Biochemist: The target is a Bro-N domain-containing protein from Enterobacterales: MNSVTKTELNFQGVSFQTISDIDGIWLSANQIGFALQYADDKAVQRIHARHCDEFTEKMTRVVRLTTPGGNQETRVFSLRGAHMVAMFARTPVAKEFRRWVLDILDREVSINIPATKMLSNREIHAHNANAMFDYFEVMCEAWFNQIEPALRAIESPLAGRLHDRFNDGAAFIYMIKEYADQQLQQGERPRIY

The starting design is a 93-residue minibinder: SLSREELLSLPFEEMMKVLFAFFAETLYEELGDLGPDEAEALFELLFRMAQTEREREAMEIVFEFLAEVFRERGRPEVGDVIERYAERLREAQ

Structure prediction before any mutation:
């Protein structure tokens, strides 16, 4: 059962503790990895390292937390950052985790209406379209750098025929992303938090 | 047939399904003749070409997408082969 409260967040039995030293909802890399059912407690850090150019300082940062072993620096992720991590997660629960993050955001927007920071549907939609485009570009990387050359090596006519399909798909998804970005009003940006 | 506004208003996972279903249909026109034995041969080759962690991650995403394409079109025998290779990519470190 997933639940959200003002100070407690729960995903499929995993409780997230809020981080008292920073504003907003930030989740630690270890908690996200545990919620995504990774056995390795460094899995989220590896996802971040592999895709670090896709994370902004509003998505992730390093903070110092007091632990039983002393003060330790740990990487934390905003709701948007956690959503991006789950885009690249290899686990079965990643889809439900992404949905849960967006559900938290919808609830938070309904409750928290500060005059200058209200999240709009335009910003959510642009975030989603940009995340979709980024995910598709990973597929294109695999296609153009790995799959298409393999098909050409075995002289499959699919190499040429699928080349145009990937290019056309990229253009279509790019158009959707650009349309969503164009709907943003002054001061808005792609974000879910 | 969905407008861009309707597409963008969908929940994220549904928007992802719609966008990739459009793309998947054009891919399936080219891949639909693939049988399970042919899939085994092709995906074994592709699996062996993924040499770095980043390459394996990217390939897994494609494999899971293609497995779903075949499953949704009533070809689970091919989809199961592809899924098996996606699992092998996840387990390779």
């Amino acid at each position: 059962m997933n639940s959200v409260t003002k100070t407690e967040l729960n995903f499929q039995g995993v409780s997230f503790q809020t981080i008292s030293d920073i504003d907003g909802i930030w989740l630690s890399a270890n908690q996200i990895g545990f919620a995504l059912q990774y056995a390795d407690d460094k899995a989220v850090q590896r996802i971040h390292a592999r895709h670090c150019d896709e994370f902004t300082e509003k998505m992730t940062r390093v903070v110092r937390l007091t632990t039983p072993g002393g003060n330790q620096e740990t990487r934390v992720f905003s709701l948007r950052g956690a959503h991006m991590v789950a885009m690249f997660a290899r686990t079965p629960v990643a889809k439900e985790f992404r949905r849960w993050v967006l559900d938290i955001l919808d609830r938070e927007v309904s409750i928290n209406i500060p005059a200058t920071k209200m999240l709009s549907n335009r910003e959510i939609h642009a975030h989603n379209a940009n995340a979709m485009f980024d995910y598709f570009e990973v597929m294109c990387e695999a296609w153009f750098n790995q799959i298409e050359p393999a098909l050409r090596a075995i002289e499959s006519p699919l190499a040429g025929r699928l080349h145009d399909r990937f290019n056309d798909g990229a253009a279509f998804i790019y158009m959707i992303k650009e349309y969503a970005d164009q709907q943003l009003q002054q001061g808005e940006r792609p974000r879910i938090y | 047939s969905l407008s861009r506004e309707e597409l963008l208003s969908l929940p994220f996972e549904e928007m992802m399904k719609v966008l990739f279903a459009f793309f998947a249909e054009t891919l399936y026109e080219e891949l639909g003749d693939l049988g399970p034995d042919e899939a085994e041969a092709l995906f074994e080759l592709l699996f062996r070409m993924a040499q770095t962690e980043r390459e394996r991650e990217a390939m897994e995403i494609v494999f899971e997408f293609l497995a779903e394409v075949f499953r949704e079109r009533g070809r689970p025998e091919v989809g199961d082969v592809i899924e098996r290779y996606a699992e092998r990519l996840r387990e390779a470190q």

How does it sit?

Structural biologist: All structures and outcomes here are computed, not measured. Binder helix 2 lays Phe12, Met16, Leu19, Phe20 and Phe23 along a hydrophobic target surface around Met132 and Phe136. Helix 1 covers target Ile176 and Tyr179, while helices 3 and 4 gather around target Ile147. This is our initial baseline.

Biochemist: What happens with A50Y?

Structural biologist: Ala50, in a binder loop, grazes target Gln146. Tyrosine is expected to hurt. No reliable pose emerges; perhaps the ring lacks room.

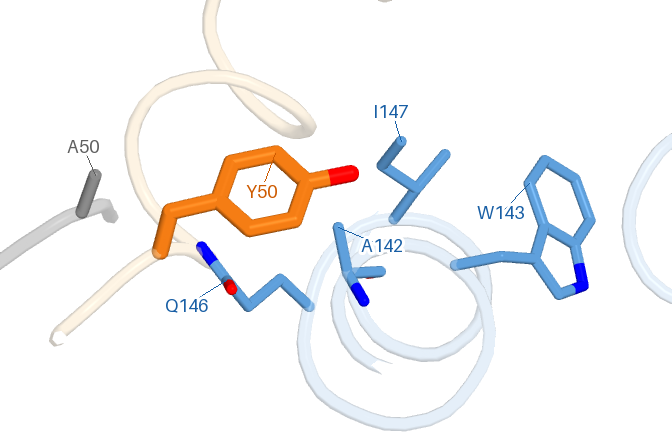
A50Y overlaid on the baseline pose near target Gln146, with the old side chain gray, the new orange and target residues blue. Dashes in these pictures mark polar contacts in a single prediction; some don't hold up in repeat predictions, and the text doesn't count them.

Biochemist: And F20H?

Structural biologist: Phe20 on helix 2 nestles among target Met132, Tyr135, Phe136, Met139 and Ile173. The replacement is expected to hurt this baseline. Placement becomes uncertain, possibly because a smaller, polar ring cannot sustain this particular packing.

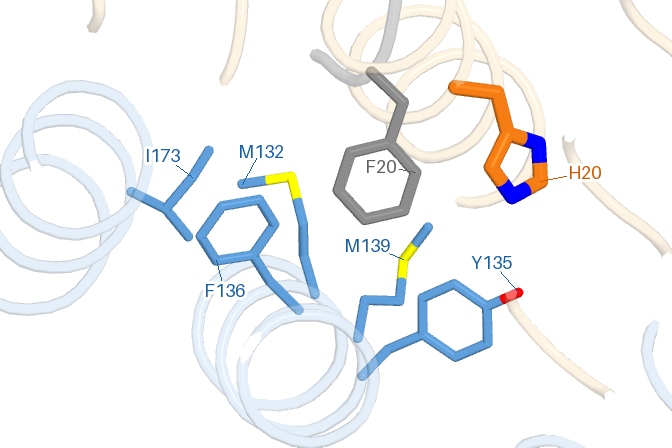
F20H among target Met132, Tyr135, Phe136 and Met139.

Biochemist: What about R54W with R90Q?

Structural biologist: Arg54 on helix 4 forms a salt bridge with target Glu141; binder Arg90, on helix 5, has no lasting contact. Together the replacements are expected to hurt. The pose is unresolved, and the lost charge pairing may contribute.

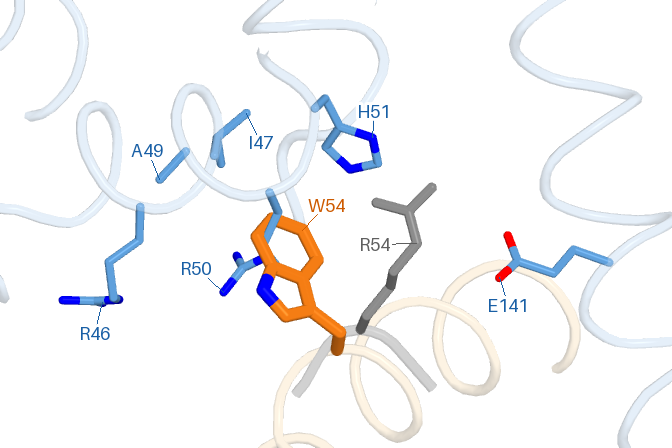
R54W overlaid on the baseline pose near target Arg50, His51 and Glu141.

Biochemist: How do F23L and E60W fare?

Structural biologist: Phe23 on helix 2 lies against target Phe136, Phe166 and Gly169, while Glu60 on helix 4 brushes target Arg90. This pair is expected to hurt. With no dependable pose, either lost aromatic packing or tryptophan's bulk could be responsible.

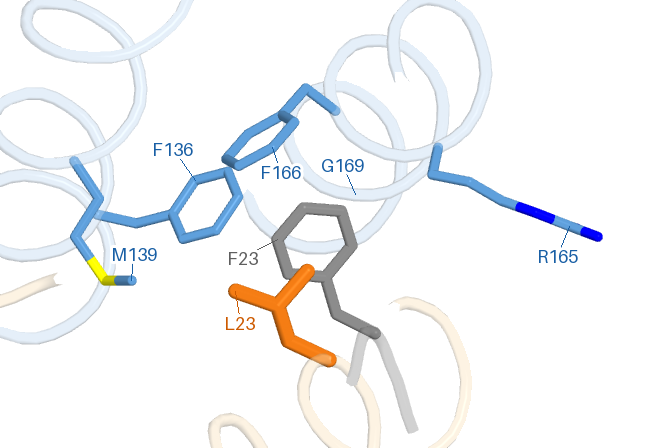
F23L beside target Phe136, Phe166 and Gly169.

Biochemist: What does F65D do?

Structural biologist: Phe65 on helix 4 rests on target Met139. Aspartate there is expected to hurt. The binder finds no clear placement, plausibly because a charge suits methionine's nonpolar surface poorly.

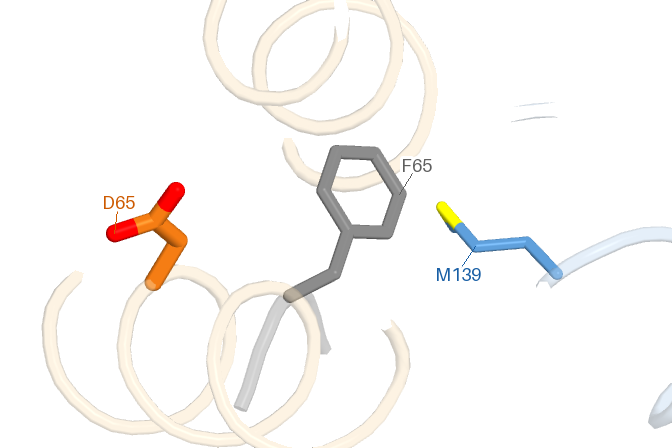
F65D overlaid on the baseline pose beside target Met139.

Biochemist: And R4K with E13D?

Structural biologist: Arg4 on helix 1 touches target Ile176 and Tyr179; Glu13 on helix 2 skims target Lys95, Arg98 and Arg99. The variant is expected to help, so both replacements enter the baseline. Lys4 keeps only Tyr179, Asp13 approaches the like-charged target Asp103, and binder Leu27 gains target Arg165. These contacts don't clearly explain the gain.

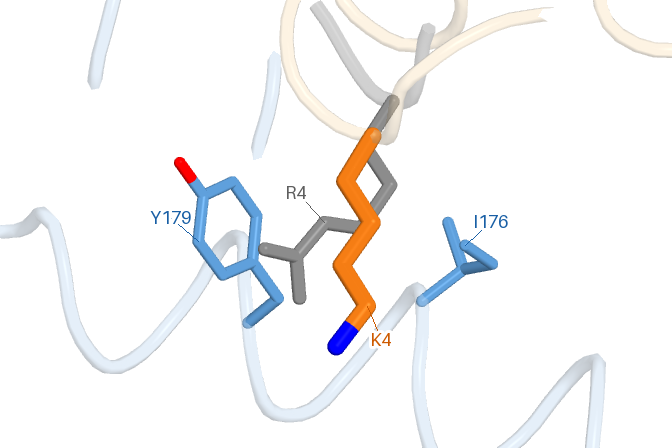
R4K beside target Ile176 and Tyr179.

Biochemist: What about M59Q with R90Y?

Structural biologist: In this baseline, Met59 on helix 4 meets target Gln146, and binder Arg90 touches the target's own Arg90. The combination is expected to hurt. Gln59 moves to target Ile147, and Tyr90 adds a backbone hydrogen bond with target Arg90. Binder Lys4 gains target Ile176, but lost packing of Leu27 and Ile61 against target Arg165 and Tyr135 may outweigh that.

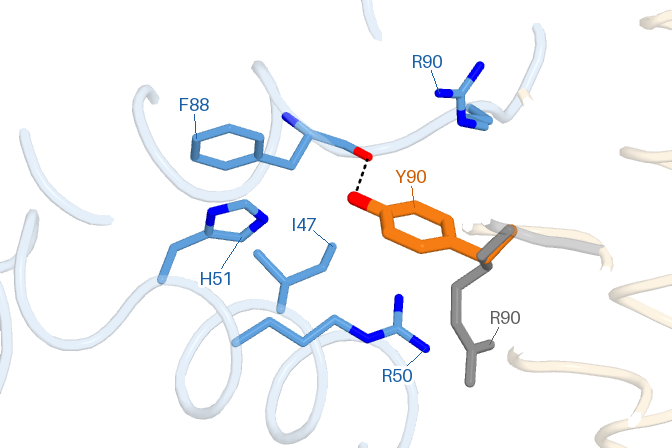
R90Y near target Phe88 and Arg90, with the old binder overlaid on the new pose.

Biochemist: How does E30R fare?

Structural biologist: Glu30 on helix 2 forms salt bridges with target Arg161 and Arg165 and touches Leu162. Reversing its charge is expected to hurt badly. No convincing pose remains, probably because the arginines repel.

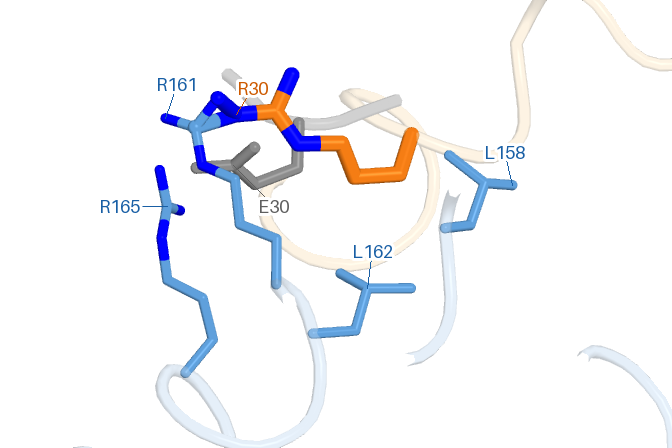
E30R near target Arg161, Leu162 and Arg165.

Biochemist: And F12H with E57D?

Structural biologist: Phe12 on helix 2 sits against target Leu102, Asn128 and Met132. Glu57 on helix 4 hydrogen-bonds to target His51 and pairs with target Arg90. These replacements are expected to hurt greatly. The pose is uncertain; a polar ring and a shorter acid could each contribute.

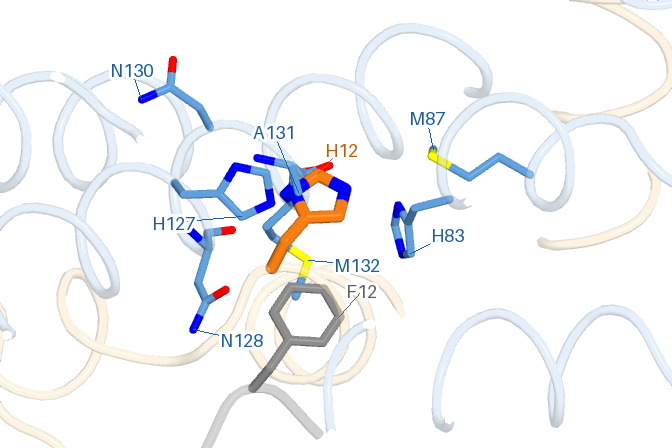
F12H overlaid on the baseline pose near target His83, Asn128 and Met132.

Biochemist: What happens with F20V and F65T?

Structural biologist: Binder Phe20 now touches target Tyr135 and Phe136, and Phe65 covers target Met139. Replacing both is expected to hurt severely. No trustworthy pose appears, perhaps because short, branched side chains cannot reach these surfaces.

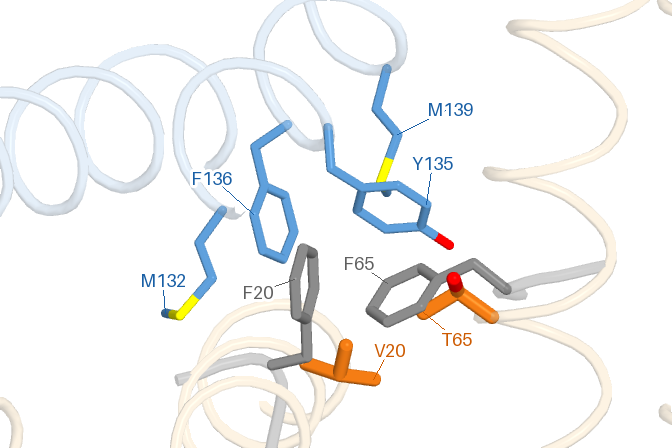
F20V and F65T near target Tyr135, Phe136 and Met139.

Biochemist: What about R54N with E60I?

Structural biologist: Here binder Arg54 hydrogen-bonds to target His51, touches Phe88 and pairs with target Glu54 and Glu141. Binder Glu60 leans on target Arg90. The variant is expected to hurt. Neither new residue keeps a stable contact, and binder Phe12 and Phe20 lose target Met132 and Phe136 respectively, suggesting that loosening spreads beyond helix 4.

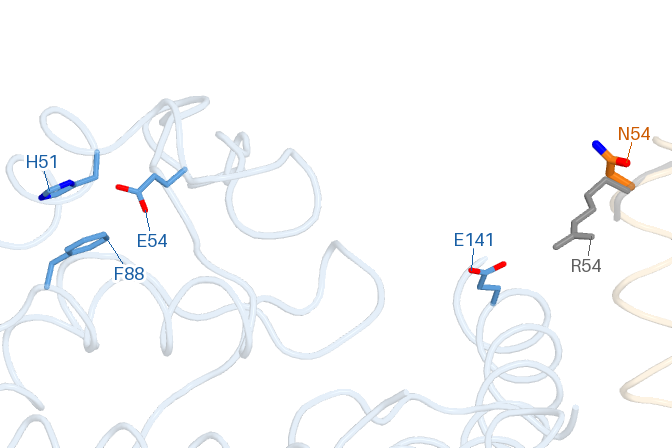
R54N near target His51, Glu54, Phe88 and Glu141.

Biochemist: And F12S?

Structural biologist: This removes the binder ring lying against target Leu102, Asn128 and Met132, and is expected to hurt greatly. The binder cannot be placed reliably. Small, polar serine probably leaves that pocket unfilled.

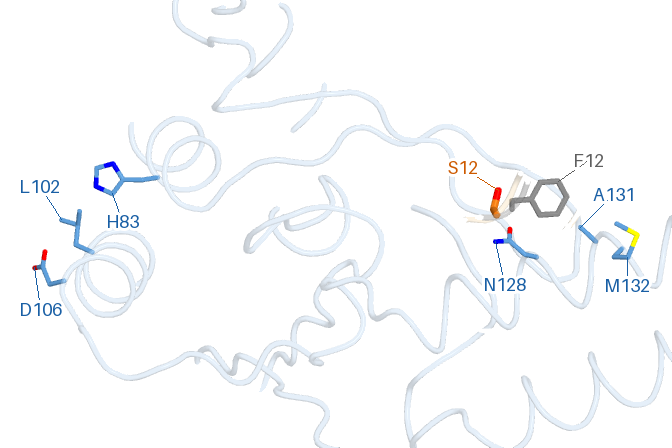
F12S among target Leu102, Asn128 and Met132.

Biochemist: How do D33K and E57Q fare?

Structural biologist: Asp33, in a binder loop, just reaches target Arg161; Glu57 engages target His51 and Arg90. The pair is expected to hurt substantially. The pose is unresolved. Both remove acids near target arginines, a plausible cause, though their effects cannot be separated.

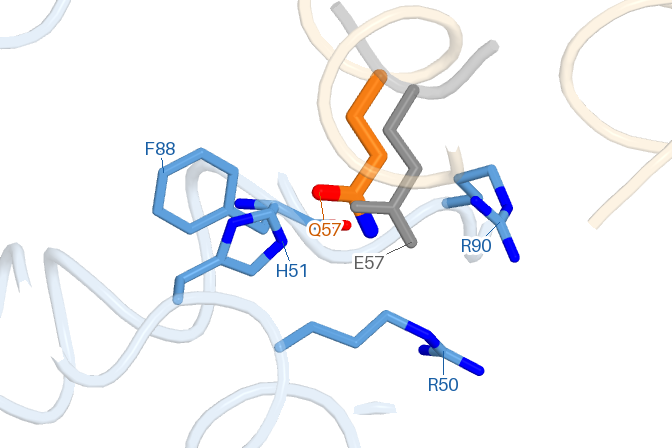
E57Q overlaid on the baseline pose near target His51 and Arg90.

Biochemist: What does K4L do?

Structural biologist: Lys4 on helix 1 rests on target Tyr179. Leucine is expected to help and joins the baseline. It keeps Tyr179 as the pose shifts: binder Leu19 gains target Ile173 and Ile176, and Glu29 replaces Leu27 against target Arg165, while binder Leu8 and Leu45 lose some packing. A nonpolar side chain may suit this hydrophobic patch better.

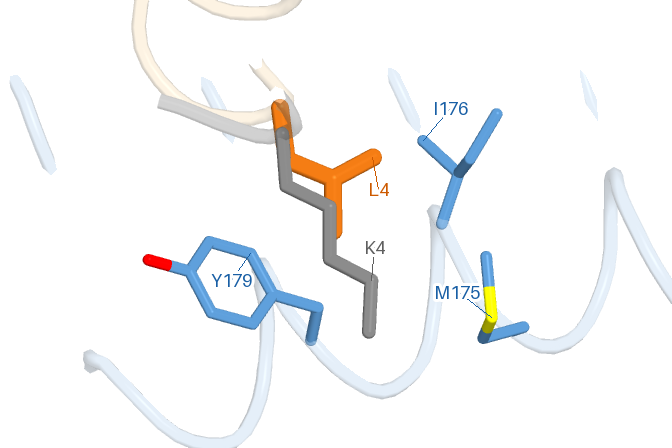
K4L beside target Met175, Ile176 and Tyr179.

Biochemist: And F20H on this baseline?

Structural biologist: Binder Phe20 now contacts target Met132 and Phe136. This time histidine is expected to help, and it is kept. His20 retains Phe136, which binder Met16 and Leu19 also reach. Binder Phe23 trades target Phe166 for Ile173, which Leu19 releases. Perhaps the shifted pose relies less on position 20, letting neighbours pack around a smaller ring.

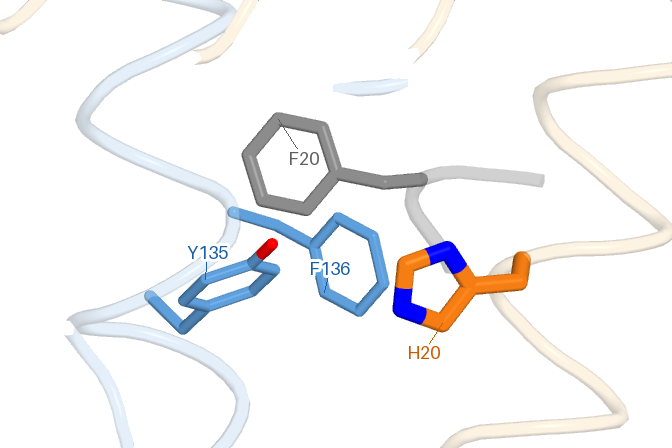
F20H near target Tyr135 and Phe136, with the old binder overlaid on the new pose.

Biochemist: What about F65Y?

Structural biologist: Binder Phe65 still lies on target Met139. Tyrosine is expected to hurt badly. It keeps that contact, and binder Thr26 gains target Arg165, so the contacts offer no explanation. Burying the hydroxyl might be costly.

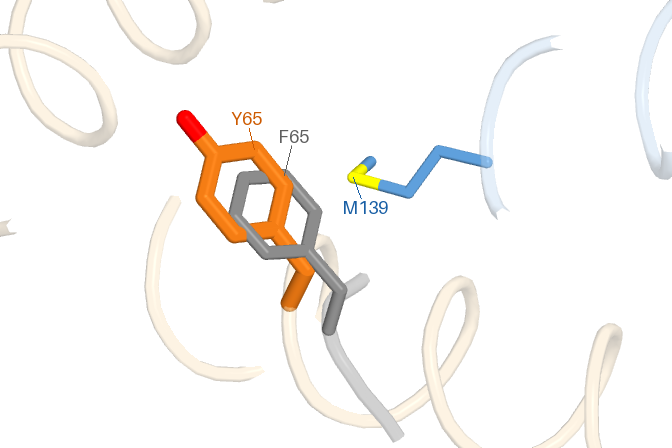
F65Y beside target Met139.

Biochemist: And M15N with V62Y?

Structural biologist: Met15 on helix 2 touches target Asn128 and Met132; Val62 on helix 4 fits against target Met139 and Ile147. Together the replacements are expected to hurt severely. No reliable pose emerges, possibly through lost hydrophobic contact, crowding by tyrosine, or both.

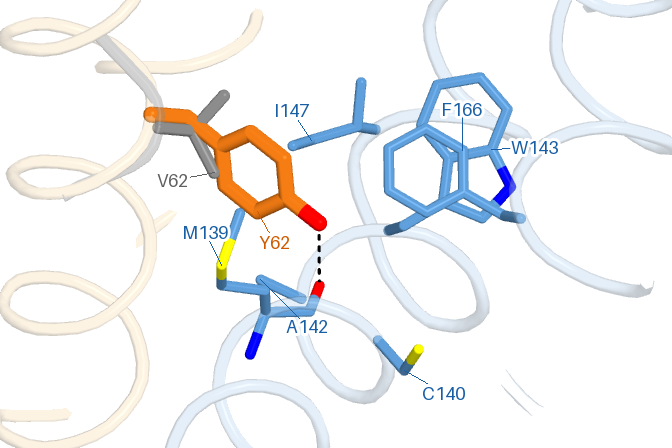
V62Y near target Met139, Trp143 and Ile147.

Biochemist: Which design ranks best overall?

Structural biologist: The one carrying R4L, E13D and F20H relative to the start. It is predicted to bind far better, with a confidently modelled interface: SLSLEELLSLPFDEMMKVLHAFFAETLYEELGDLGPDEAEALFELLFRMAQTEREREAMEIVFEFLAEVFRERGRPEVGDVIERYAERLREAQ

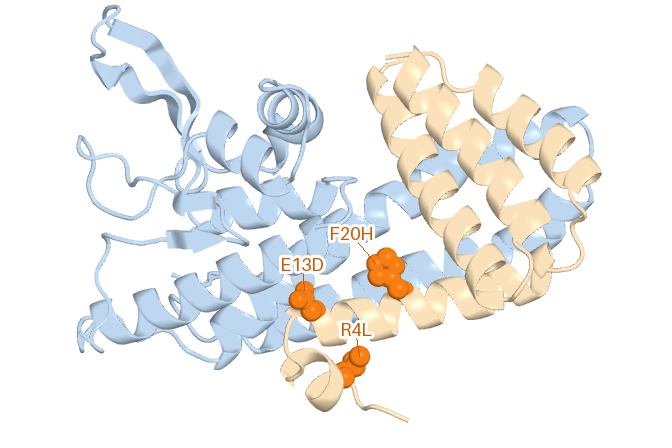
The final complex, with the target pale blue, the binder pale orange and side chains differing from the start as orange spheres.

Biochemist: So what does this target want from a binder?

Structural biologist: The predictions favor a hydrophobic face, with binder Phe12 near target Leu102 and Met132, Phe65 on target Met139, and Leu4 on target Tyr179. Binder Met15, Phe23 and Val62 also seem worth keeping, though they change only in paired replacements. Position 20 depends on context: histidine is favored only with Leu4 and Asp13 present.

Around that face, they favor acids near the target's basic residues, most clearly binder Glu30 by target Arg161 and Arg165. Paired replacements also support binder Glu57 and Arg54, and Asp13, which pairs with target Arg99 in the final model. They argue against a positive charge at binder position 30, a small polar residue at 12, and added polarity at 65, even a single hydroxyl.